# A nanobody at the surface of a PAS/PAC domain

The starting design is a nanobody (VHH) that sets all three of its binding loops, CDR1 to CDR3, against a largely acidic patch on its target, a PAS/PAC domain from Propionibacteriaceae.

Target: MEHAELLSRTVDQAGDAIVVIDREGLVRAWNRKAEELFGHKGADMLGEPLTAMIPERLRAPHDKGFKAAMDSGHLASDGRARRTKALRPDGSTVYVTMTFAVVTDAEGQALGSVAVAREWVRDA

Starting design: QVQLVETGGGLVQPGGSLRLSCAASGFTFSINRMGWARQVPGKGLEWVSYIYVNGRTAYQSSVKGRFTISRDNAKSTVYLQMNSLKPEDTAVYYCARVDLKYRGGKEIPYMDYWGQGTQVTVSS

Predicted complex (target, then binder):
């Protein structure tokens, strides 16, 4: 099995949602768990800006933070898991626990970012 | 400064065809959704079609199958090929930069910038 194929299948089959966006803010990966958790199909999301899943009032803060991270190669935050919410295709929201990391090349320049998420579950 | 300049309107007989073009400047074209709206005489402004960053398209039901939207990122240009034109297609056509909002499980196109328009007249 090719190394690249194993990594691609690993991302797709990972136990949490994985979303990758490039420097321009376009989706480059949307795994099986991302389809389940967020409800958007990978085919609809790949090559598209992430705005479809971000509530309107949160888009400007997200864009500002993302641009700062791409310019610097670092997160403004320390990458800690945070509760946030995302929009599903039907306009409903899902609360998630999410982490972010900046993906950099060997020179430390940002290539994009990766988000890893799972559903945030309240006490029953 | 955002500029959108429409060309290609004119007079055509029913059943004819026209191709509209829209040259865009003042923003990063390749990461923005683009679209067409029209002002039909005696009616309000209505959306016609829009094209996603990833190339997916959406059409108003009255034009689906007759109109084709496309984009050329290298030329920062969006096009509308209009075939099988009908008198009810008579309108001023506006090129627009499109944002999408979600209401009641539907994507709602919102135009945040549009041009001066080009007249399309379908008449014998």
């Amino acid at each position: 099995m090719e190394h690249a194929e194993l990594l691609s299948r690993t991302v797709d089959q990972a136990g949490d949602a994985i979303v990758v966006i490039d420097r321009e803010g376009l989706v480059r990966a949307w795994n099986r768990k991302a389809e389940e958790l967020f409800g958007h199909k990978g085919a609809d999301m790949l090559g598209e800006p992430l705005t479809a899943m971000i509530p309107e009032r949160l888009r400007a803060p997200h864009d500002k933070g993302f641009k700062a991270a791409m310019d610097s190669g670092h997160l403004a935050s320390d990458g800690r898991a945070r509760r946030t919410k995302a929009l599903r295709p039907d306009g409903s929201t899902v609360y998630v626990t999410m982490t972010f990391a900046v993906v950099t090349d060997a020179e430390g320049q940002a290539l994009g970012s990766v988000a890893v998420a799972r559903e945030w579950v309240r006490d029953a | 400064q955002v500029q959108l300049v429409e060309t290609g309107g004119g007079l055509v007989q029913p059943g004819g065809s026209l191709r509209l073009s829209c040259a865009a400047s003042g923003f990063t074209f390749s990461i923005n959704r683009m679209g067409w709206a029209r002002q039909v005489p005696g009616k309000g402004l209505e959306w016609v079609s829009y094209i996603y960053v990833n190339g997916r398209t959406a059409y108003q039901s009255s034009v689906k199958g007759r109109f084709t939207i496309s984009r050329d990122n290298a030329k920062s240009t969006v096009y509308l090929q209009m075939n099988s034109l009908k008198p009810e297609d008579t309108a001023v056509y506006y090129c627009a930069r499109v944002d999408l909002k979600y209401r009641g499980g539907k994507e709602i196109p919102y135009m945040d910038y549009w041009g001066q328009g080009t007249q399309v007249t379908v008449s014998s």

Every structure and binding effect here is computed rather than measured. Numbering runs sequentially along each chain, without an antibody scheme, and residues belong to the binder unless marked as the target's.

In CDR1, Ile31 rests against target Glu24 and Leu26, while Arg33 reaches target Glu48 and Thr51. CDR2 follows the target from helical Asp44 into the loop spanning Leu46 to Pro49. CDR3 meets target Ala52 and two charged helix residues, target Glu56 and Arg59.

Each candidate is built on the current lead, initially the starting design, and its mutations are carried forward only if it ranks higher.

## CDR2 and the flanking contacts

Problem: Tyr52 lies against target Glu48, and Arg56 holds target Asp44 through packing, a salt bridge and a hydrogen bond to its backbone. How does Y52G + R56G change affinity for the target?

Solution: It probably lowers it greatly. The candidate has no reliable pose. Glycine removes both side chains and loosens the backbone, and either effect could unsettle CDR2.

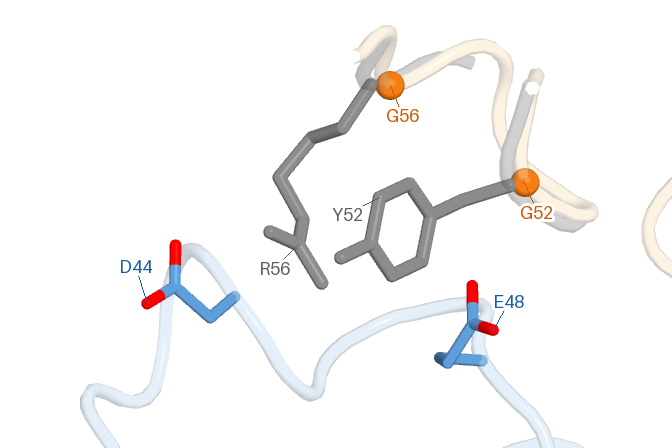
Y52G + R56G is overlaid on the earlier pose near target Asp44 and Glu48, with old side chains gray, new ones orange and target residues blue. Each close-up shows one of several predicted models, with close polar atoms joined by dashes; the discussion ignores those that don't recur across predictions.

Problem: Arg33 forms a salt bridge with target Glu48 and a hydrogen bond to target Thr51, while Lys101 pairs with target Glu56. Is R33K + K101N a stronger binder than the current lead?

Solution: No, it is predicted to be weaker, and its placement is uncertain. Lysine keeps arginine's charge but may not span both partners, while asparagine cannot form a salt bridge.

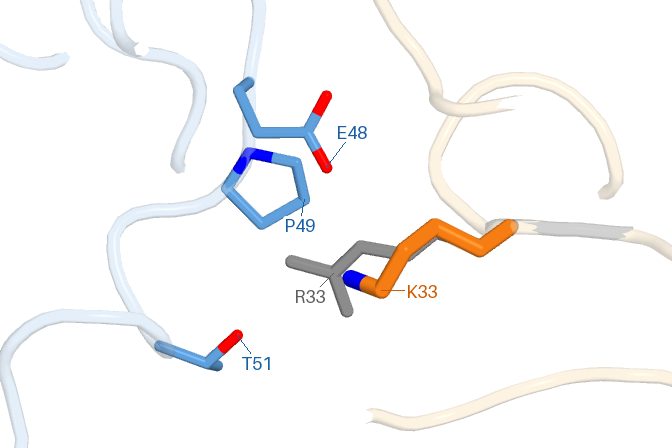
R33K is overlaid on the earlier pose beside target Glu48, Pro49 and Thr51.

Problem: Arg56 pairs with target Asp44, and Leu100 makes a backbone hydrogen bond to target Arg59. How would binding shift with R56D + L100Y?

Solution: It would likely weaken sharply. No dependable contacts emerge. Aspartate may be repelled by target Asp44, and a bulky tyrosine could displace the CDR3 backbone.

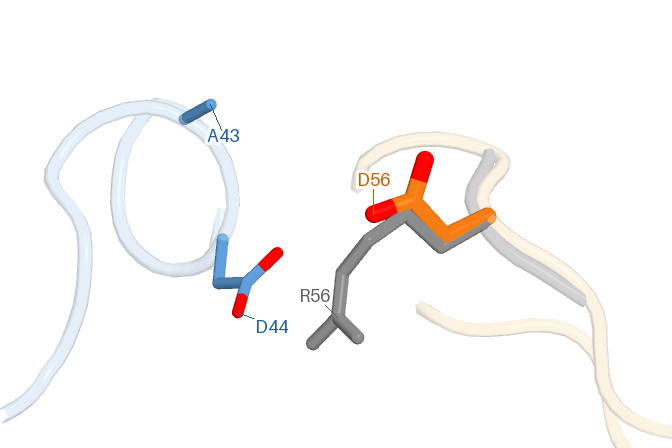
R56D is superimposed on the earlier pose near target Ala43 and Asp44.

Problem: Asn54 hydrogen-bonds to the backbone of target Asp44 and Leu46 and also contacts target Gly47 and Glu48. Lys101 pairs with target Glu56. Should we worry that N54T + K101L might wreck binding?

Solution: Yes, binding is predicted to worsen greatly, with no clear docking position. Short, branched threonine probably cannot reproduce the amide's hydrogen bonds, and leucine offers target Glu56 no charge.

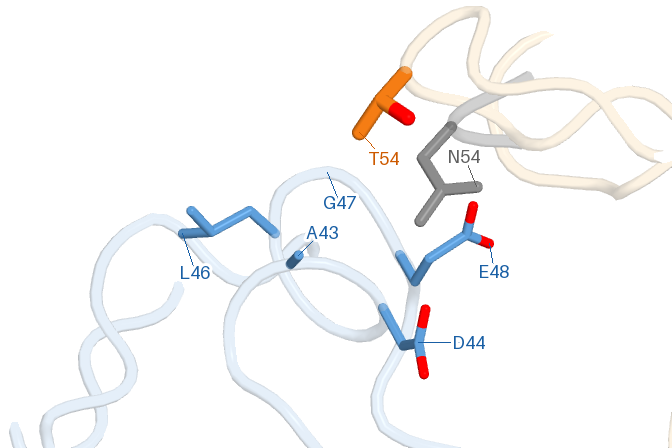
N54T appears with target Ala43, Asp44, Leu46, Gly47 and Glu48.

Problem: Ile31 nestles against target Glu24 and Leu26, and Arg56 bridges to target Asp44. If we make I31Y + R56Y, do we lose affinity?

Solution: Yes, predicted affinity falls steeply, and the new contacts cannot be assigned. The rings may fit poorly where aliphatic and flexible side chains sat, though neither mutation is tested alone.

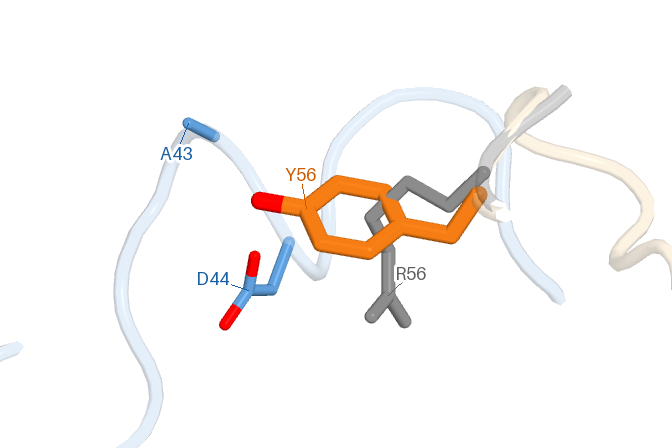
R56Y is laid onto the earlier pose beside target Ala43 and Asp44.

Problem: Arg33 engages target Glu48 and Thr51, and Tyr52 leans on the same glutamate. What does R33Y + Y52K do to affinity?

Solution: It probably lowers it. The model settles on no firm arrangement. A positive charge at position 52 apparently cannot make up for replacing Arg33 with tyrosine.

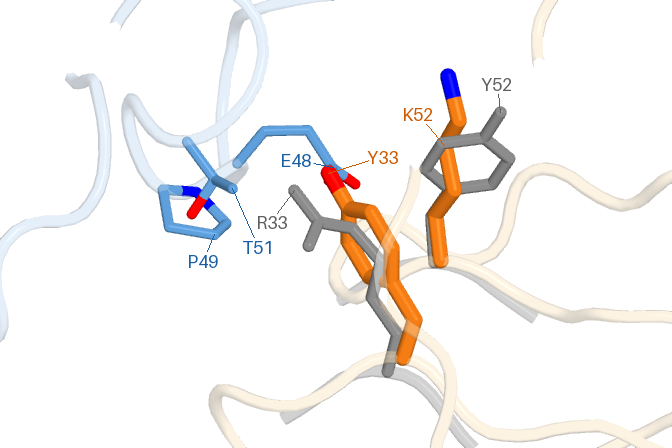
R33Y + Y52K is shown with target Glu48, Pro49 and Thr51.

Problem: Tyr52 touches target Glu48, and Arg56 forms its salt bridge and hydrogen bond with target Asp44. Does Y52K + R56H bind more strongly than the current lead?

Solution: Yes, it is predicted to be stronger, and it becomes the current lead. Lys52 lies against target Glu48, while His56 only grazes target Ala43 and Asp44. Lysine may suit the acidic surroundings even without a modelled salt bridge. The credit cannot be divided, but the Arg56 bridge appears dispensable in this combination.

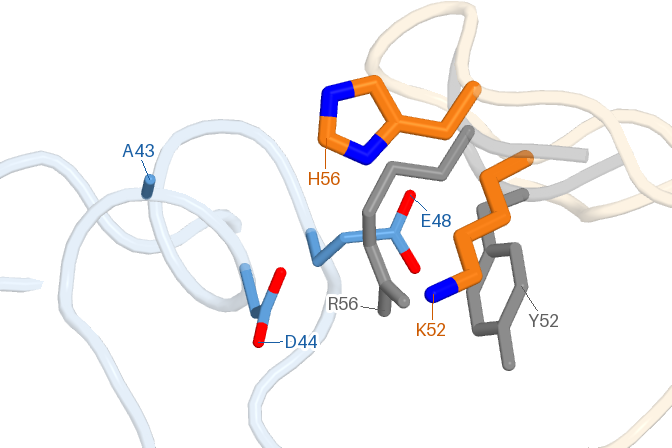
Y52K + R56H is shown with target Ala43, Asp44 and Glu48.

## Along the target loop from Leu46 to Ala52

Problem: Asn54 now hydrogen-bonds to the backbone of target Leu46 and still contacts target Gly47 and Glu48. Gly105 brushes target Pro89 and Asp90. How would binding respond to N54R + G105K?

Solution: It would likely weaken a great deal. No trustworthy pose results. Positive charge might seem suited to an acidic surface, but arginine is probably too long for asparagine's niche, and lysine may restrict CDR3 where glycine let it bend.

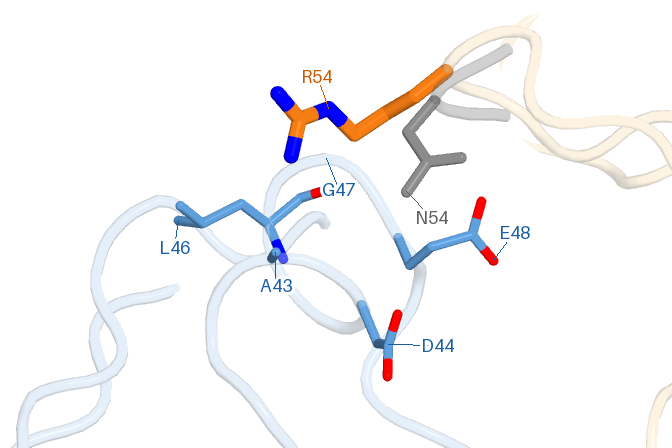
N54R is overlaid on the earlier pose near target Asp44, Leu46, Gly47 and Glu48.

Problem: Val53 sits against target Leu26 and Pro49, with a backbone hydrogen bond to target Glu48. Tyr102 covers target Ala52. Is V53L + Y102M cause for concern?

Solution: Yes, binding is predicted to be far worse, and the geometry is unresolved. Leucine's extra length may push the CDR2 backbone away, while methionine lacks tyrosine's flat packing face.

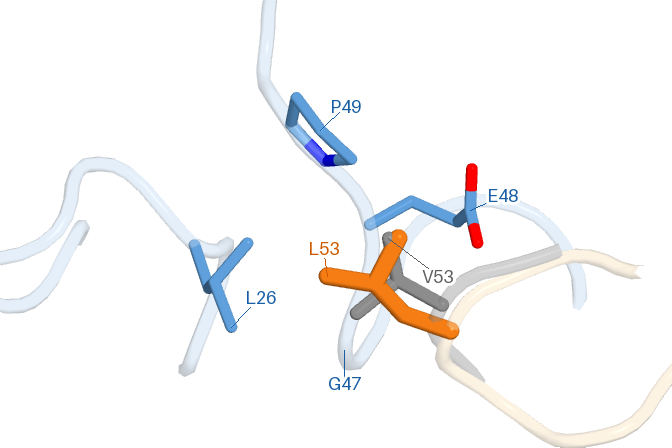
V53L is superimposed on the earlier pose with target Leu26, Gly47, Glu48 and Pro49.

Problem: Arg33 pairs with target Glu48 and rests on target Pro49, while Tyr102 contacts target Ala52. Does R33Y + Y102N cost affinity?

Solution: Yes, computed affinity drops heavily, with no convincing bound position. Tyrosine again removes the charge at position 33, and small, polar asparagine probably covers the target alanine poorly.

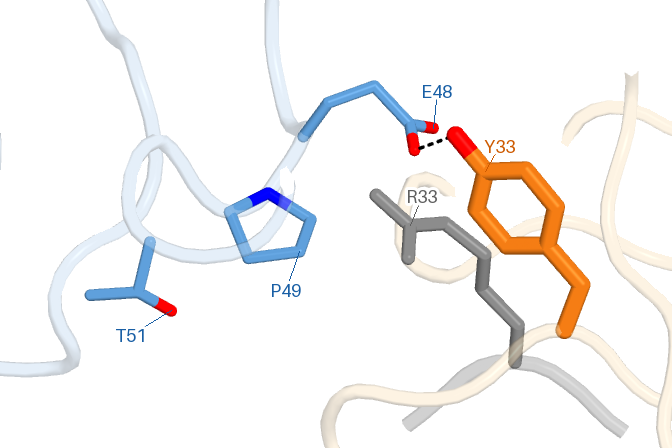
R33Y appears beside target Glu48, Pro49 and Thr51.

Problem: Lys52 lies along target Glu48, and Leu100 now only skims target Arg59. How does K52R + L100I change affinity?

Solution: It probably lowers it. Without a secure pose, contacts do not explain why such conservative mutations hurt. The broader arginine head or isoleucine's branch near the backbone might fit less well.

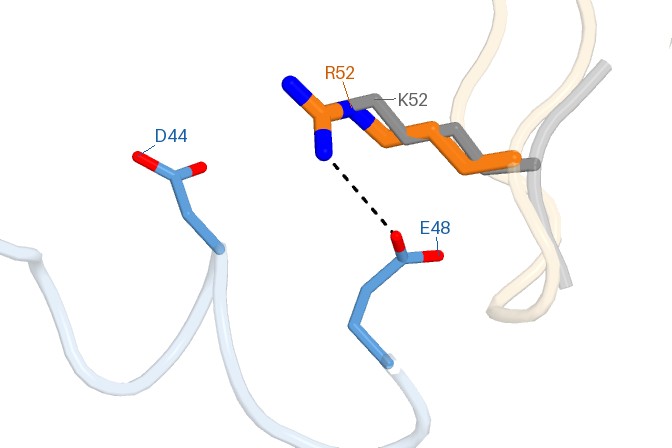
K52R is shown with target Asp44 and Glu48.

Problem: Arg33 contacts target Glu48 and Pro49, and Asn54 follows the target loop from Leu46 to Glu48. Is R33Q + N54F a stronger binder than the current lead?

Solution: No, it is predicted to be much weaker and cannot be placed reliably. Glutamine is uncharged and phenylalanine's ring cannot replace an amide, so two polar attachments to the same loop are probably lost.

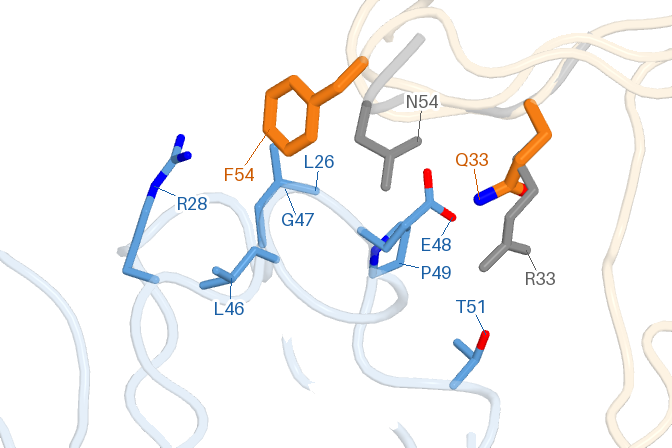
R33Q + N54F is laid onto the earlier pose near target residues including Leu26, Leu46, Glu48 and Thr51.

Problem: Asp99 forms a salt bridge with target Arg59, and Tyr102 rests on target Ala52. How would binding shift if the binder took on D99Y + Y102V?

Solution: It would likely weaken severely. The resulting interface is uncertain. Tyrosine cannot match the charge of this basic spot on the target helix, and valine may be too short to reach target Ala52.

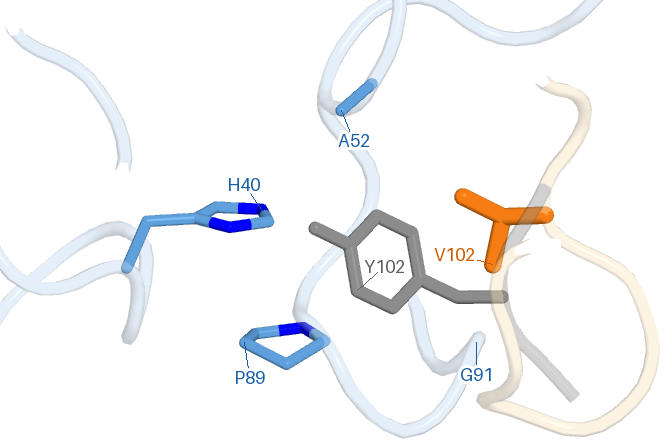
Y102V appears with target His40, Ala52, Pro89 and Gly91.

Problem: His56 lightly contacts target Ala43 and Asp44, while Tyr102 lies over target Ala52. Should we fear for binding with H56D + Y102S?

Solution: Yes, a large loss is predicted, again without a well-defined complex. Aspartate may repel target Asp44, and serine offers little packing surface. Every Tyr102 replacement so far has fared badly, though always beside another mutation.

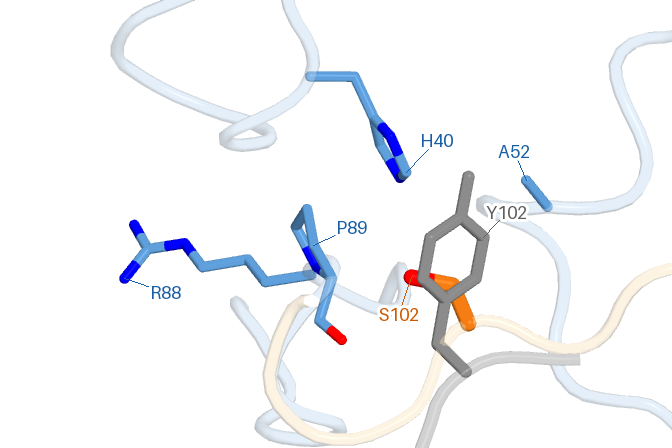
Y102S is overlaid on the earlier pose with target His40, Ala52, Arg88 and Pro89.

## CDR1, the CDR3 edge and their acidic neighbours

Problem: Ser30 has no steady contact with the target, and Gly104 just brushes target Asp90. If we make S30R + G104R, do we lose affinity?

Solution: No, we are predicted to gain it, and both mutations enter the current lead. Arg30 forms a salt bridge with target Glu24, whereas Arg104 still only grazes target Asp90. The new bridge is the most visible explanation, but longer-range attraction from Arg104 could also contribute.

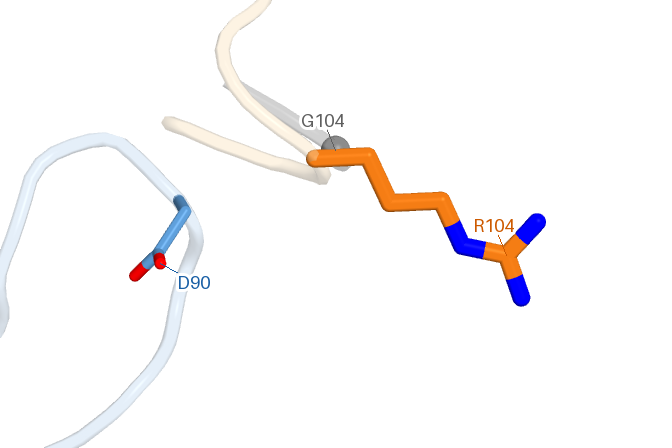
G104R is shown beside target Asp90.

Problem: Ile31 presses against target Glu24 and Leu26, while Arg103 has no lasting partner on the target. How does I31L + R103P change affinity?

Solution: It probably raises it greatly, making this candidate the current lead. Leu31 keeps the same partners and Pro103 makes no steady contact, but Tyr102 now also rests on target Thr51. Proline may stiffen CDR3 in a useful shape, or leucine may fit more snugly. The contacts alone do not explain so large a gain.

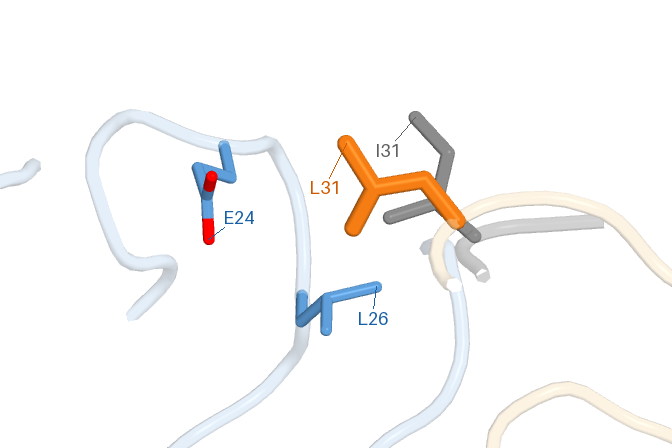
I31L is shown with target Glu24 and Leu26.

Problem: Arg33 bridges to target Glu48, rests on target Pro49 and hydrogen-bonds to target Thr51. Arg104 skims target Asp90 and Gly91. Is R33F + R104Y stronger than the current lead?

Solution: No, it is expected to be far weaker, and its orientation is unclear. Phenylalanine can supply neither of Arg33's polar bonds, and removing two positive charges probably reduces attraction to the acidic surface.

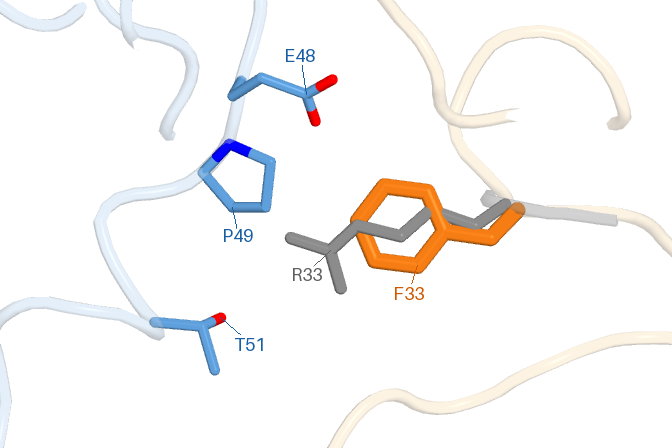
R33F appears with target Glu48, Pro49 and Thr51.

Problem: Arg33 and Lys52 both contact target Glu48, with Arg33 also reaching target Pro49 and Thr51. How would binding shift with R33K + K52E?

Solution: It would likely weaken drastically. No credible pose is found. Glu52 would bring a like charge toward target Glu48, and lysine may again be an incomplete substitute for Arg33.

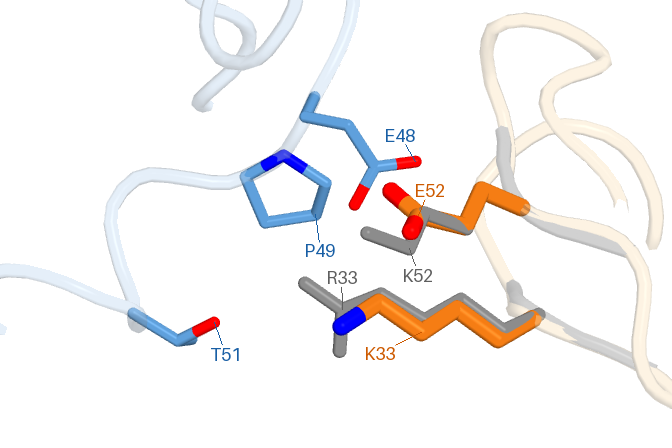
R33K + K52E is superimposed on the earlier pose near target Glu48, Pro49 and Thr51.

## The whole interface

The best design carries S30R + I31L + Y52K + R56H + R103P + G104R. It is predicted to bind far better than the starting design, and its interface is modelled with confidence.

Final design: QVQLVETGGGLVQPGGSLRLSCAASGFTFRLNRMGWARQVPGKGLEWVSYIKVNGHTAYQSSVKGRFTISRDNAKSTVYLQMNSLKPEDTAVYYCARVDLKYPRGKEIPYMDYWGQGTQVTVSS

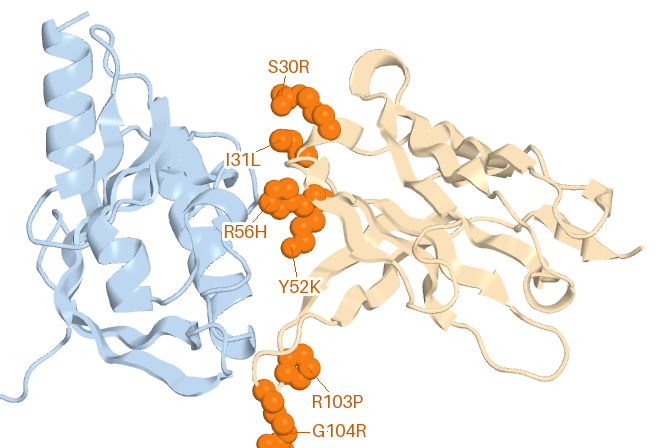
The final complex shows the target in pale blue and the binder in pale orange, with side chains that differ from the start as orange spheres.

The predictions favor a binder centred on target Glu48 and its loop. Arg33 supplies a salt bridge and a hydrogen bond, Lys52 lies alongside the glutamate, compact Val53 fits against target Leu26 and Pro49, and the small amide of Asn54 bonds to the target backbone.

Around that centre, they favor matched charges: Arg30 for target Glu24, Lys101 for target Glu56, and Asp99 for target Arg59, which Leu100 also holds through its backbone. Packing comes from aliphatic Leu31 against target Glu24 and Leu26, and from aromatic Tyr102 over target Thr51 and Ala52, perhaps steadied by Pro103. His56 and Arg104 appear peripheral.

Because the mutations come in pairs, each single-position preference is an inference. With that caution, the predictions argue against replacing Arg33, Asn54 or Tyr102, placing acids at positions 52 or 56, stripping both of those positions to glycine, or adding bulk where CDR2 meets the target backbone. They favor positive charge near the target's acidic residues, provided the side chain also fits the space.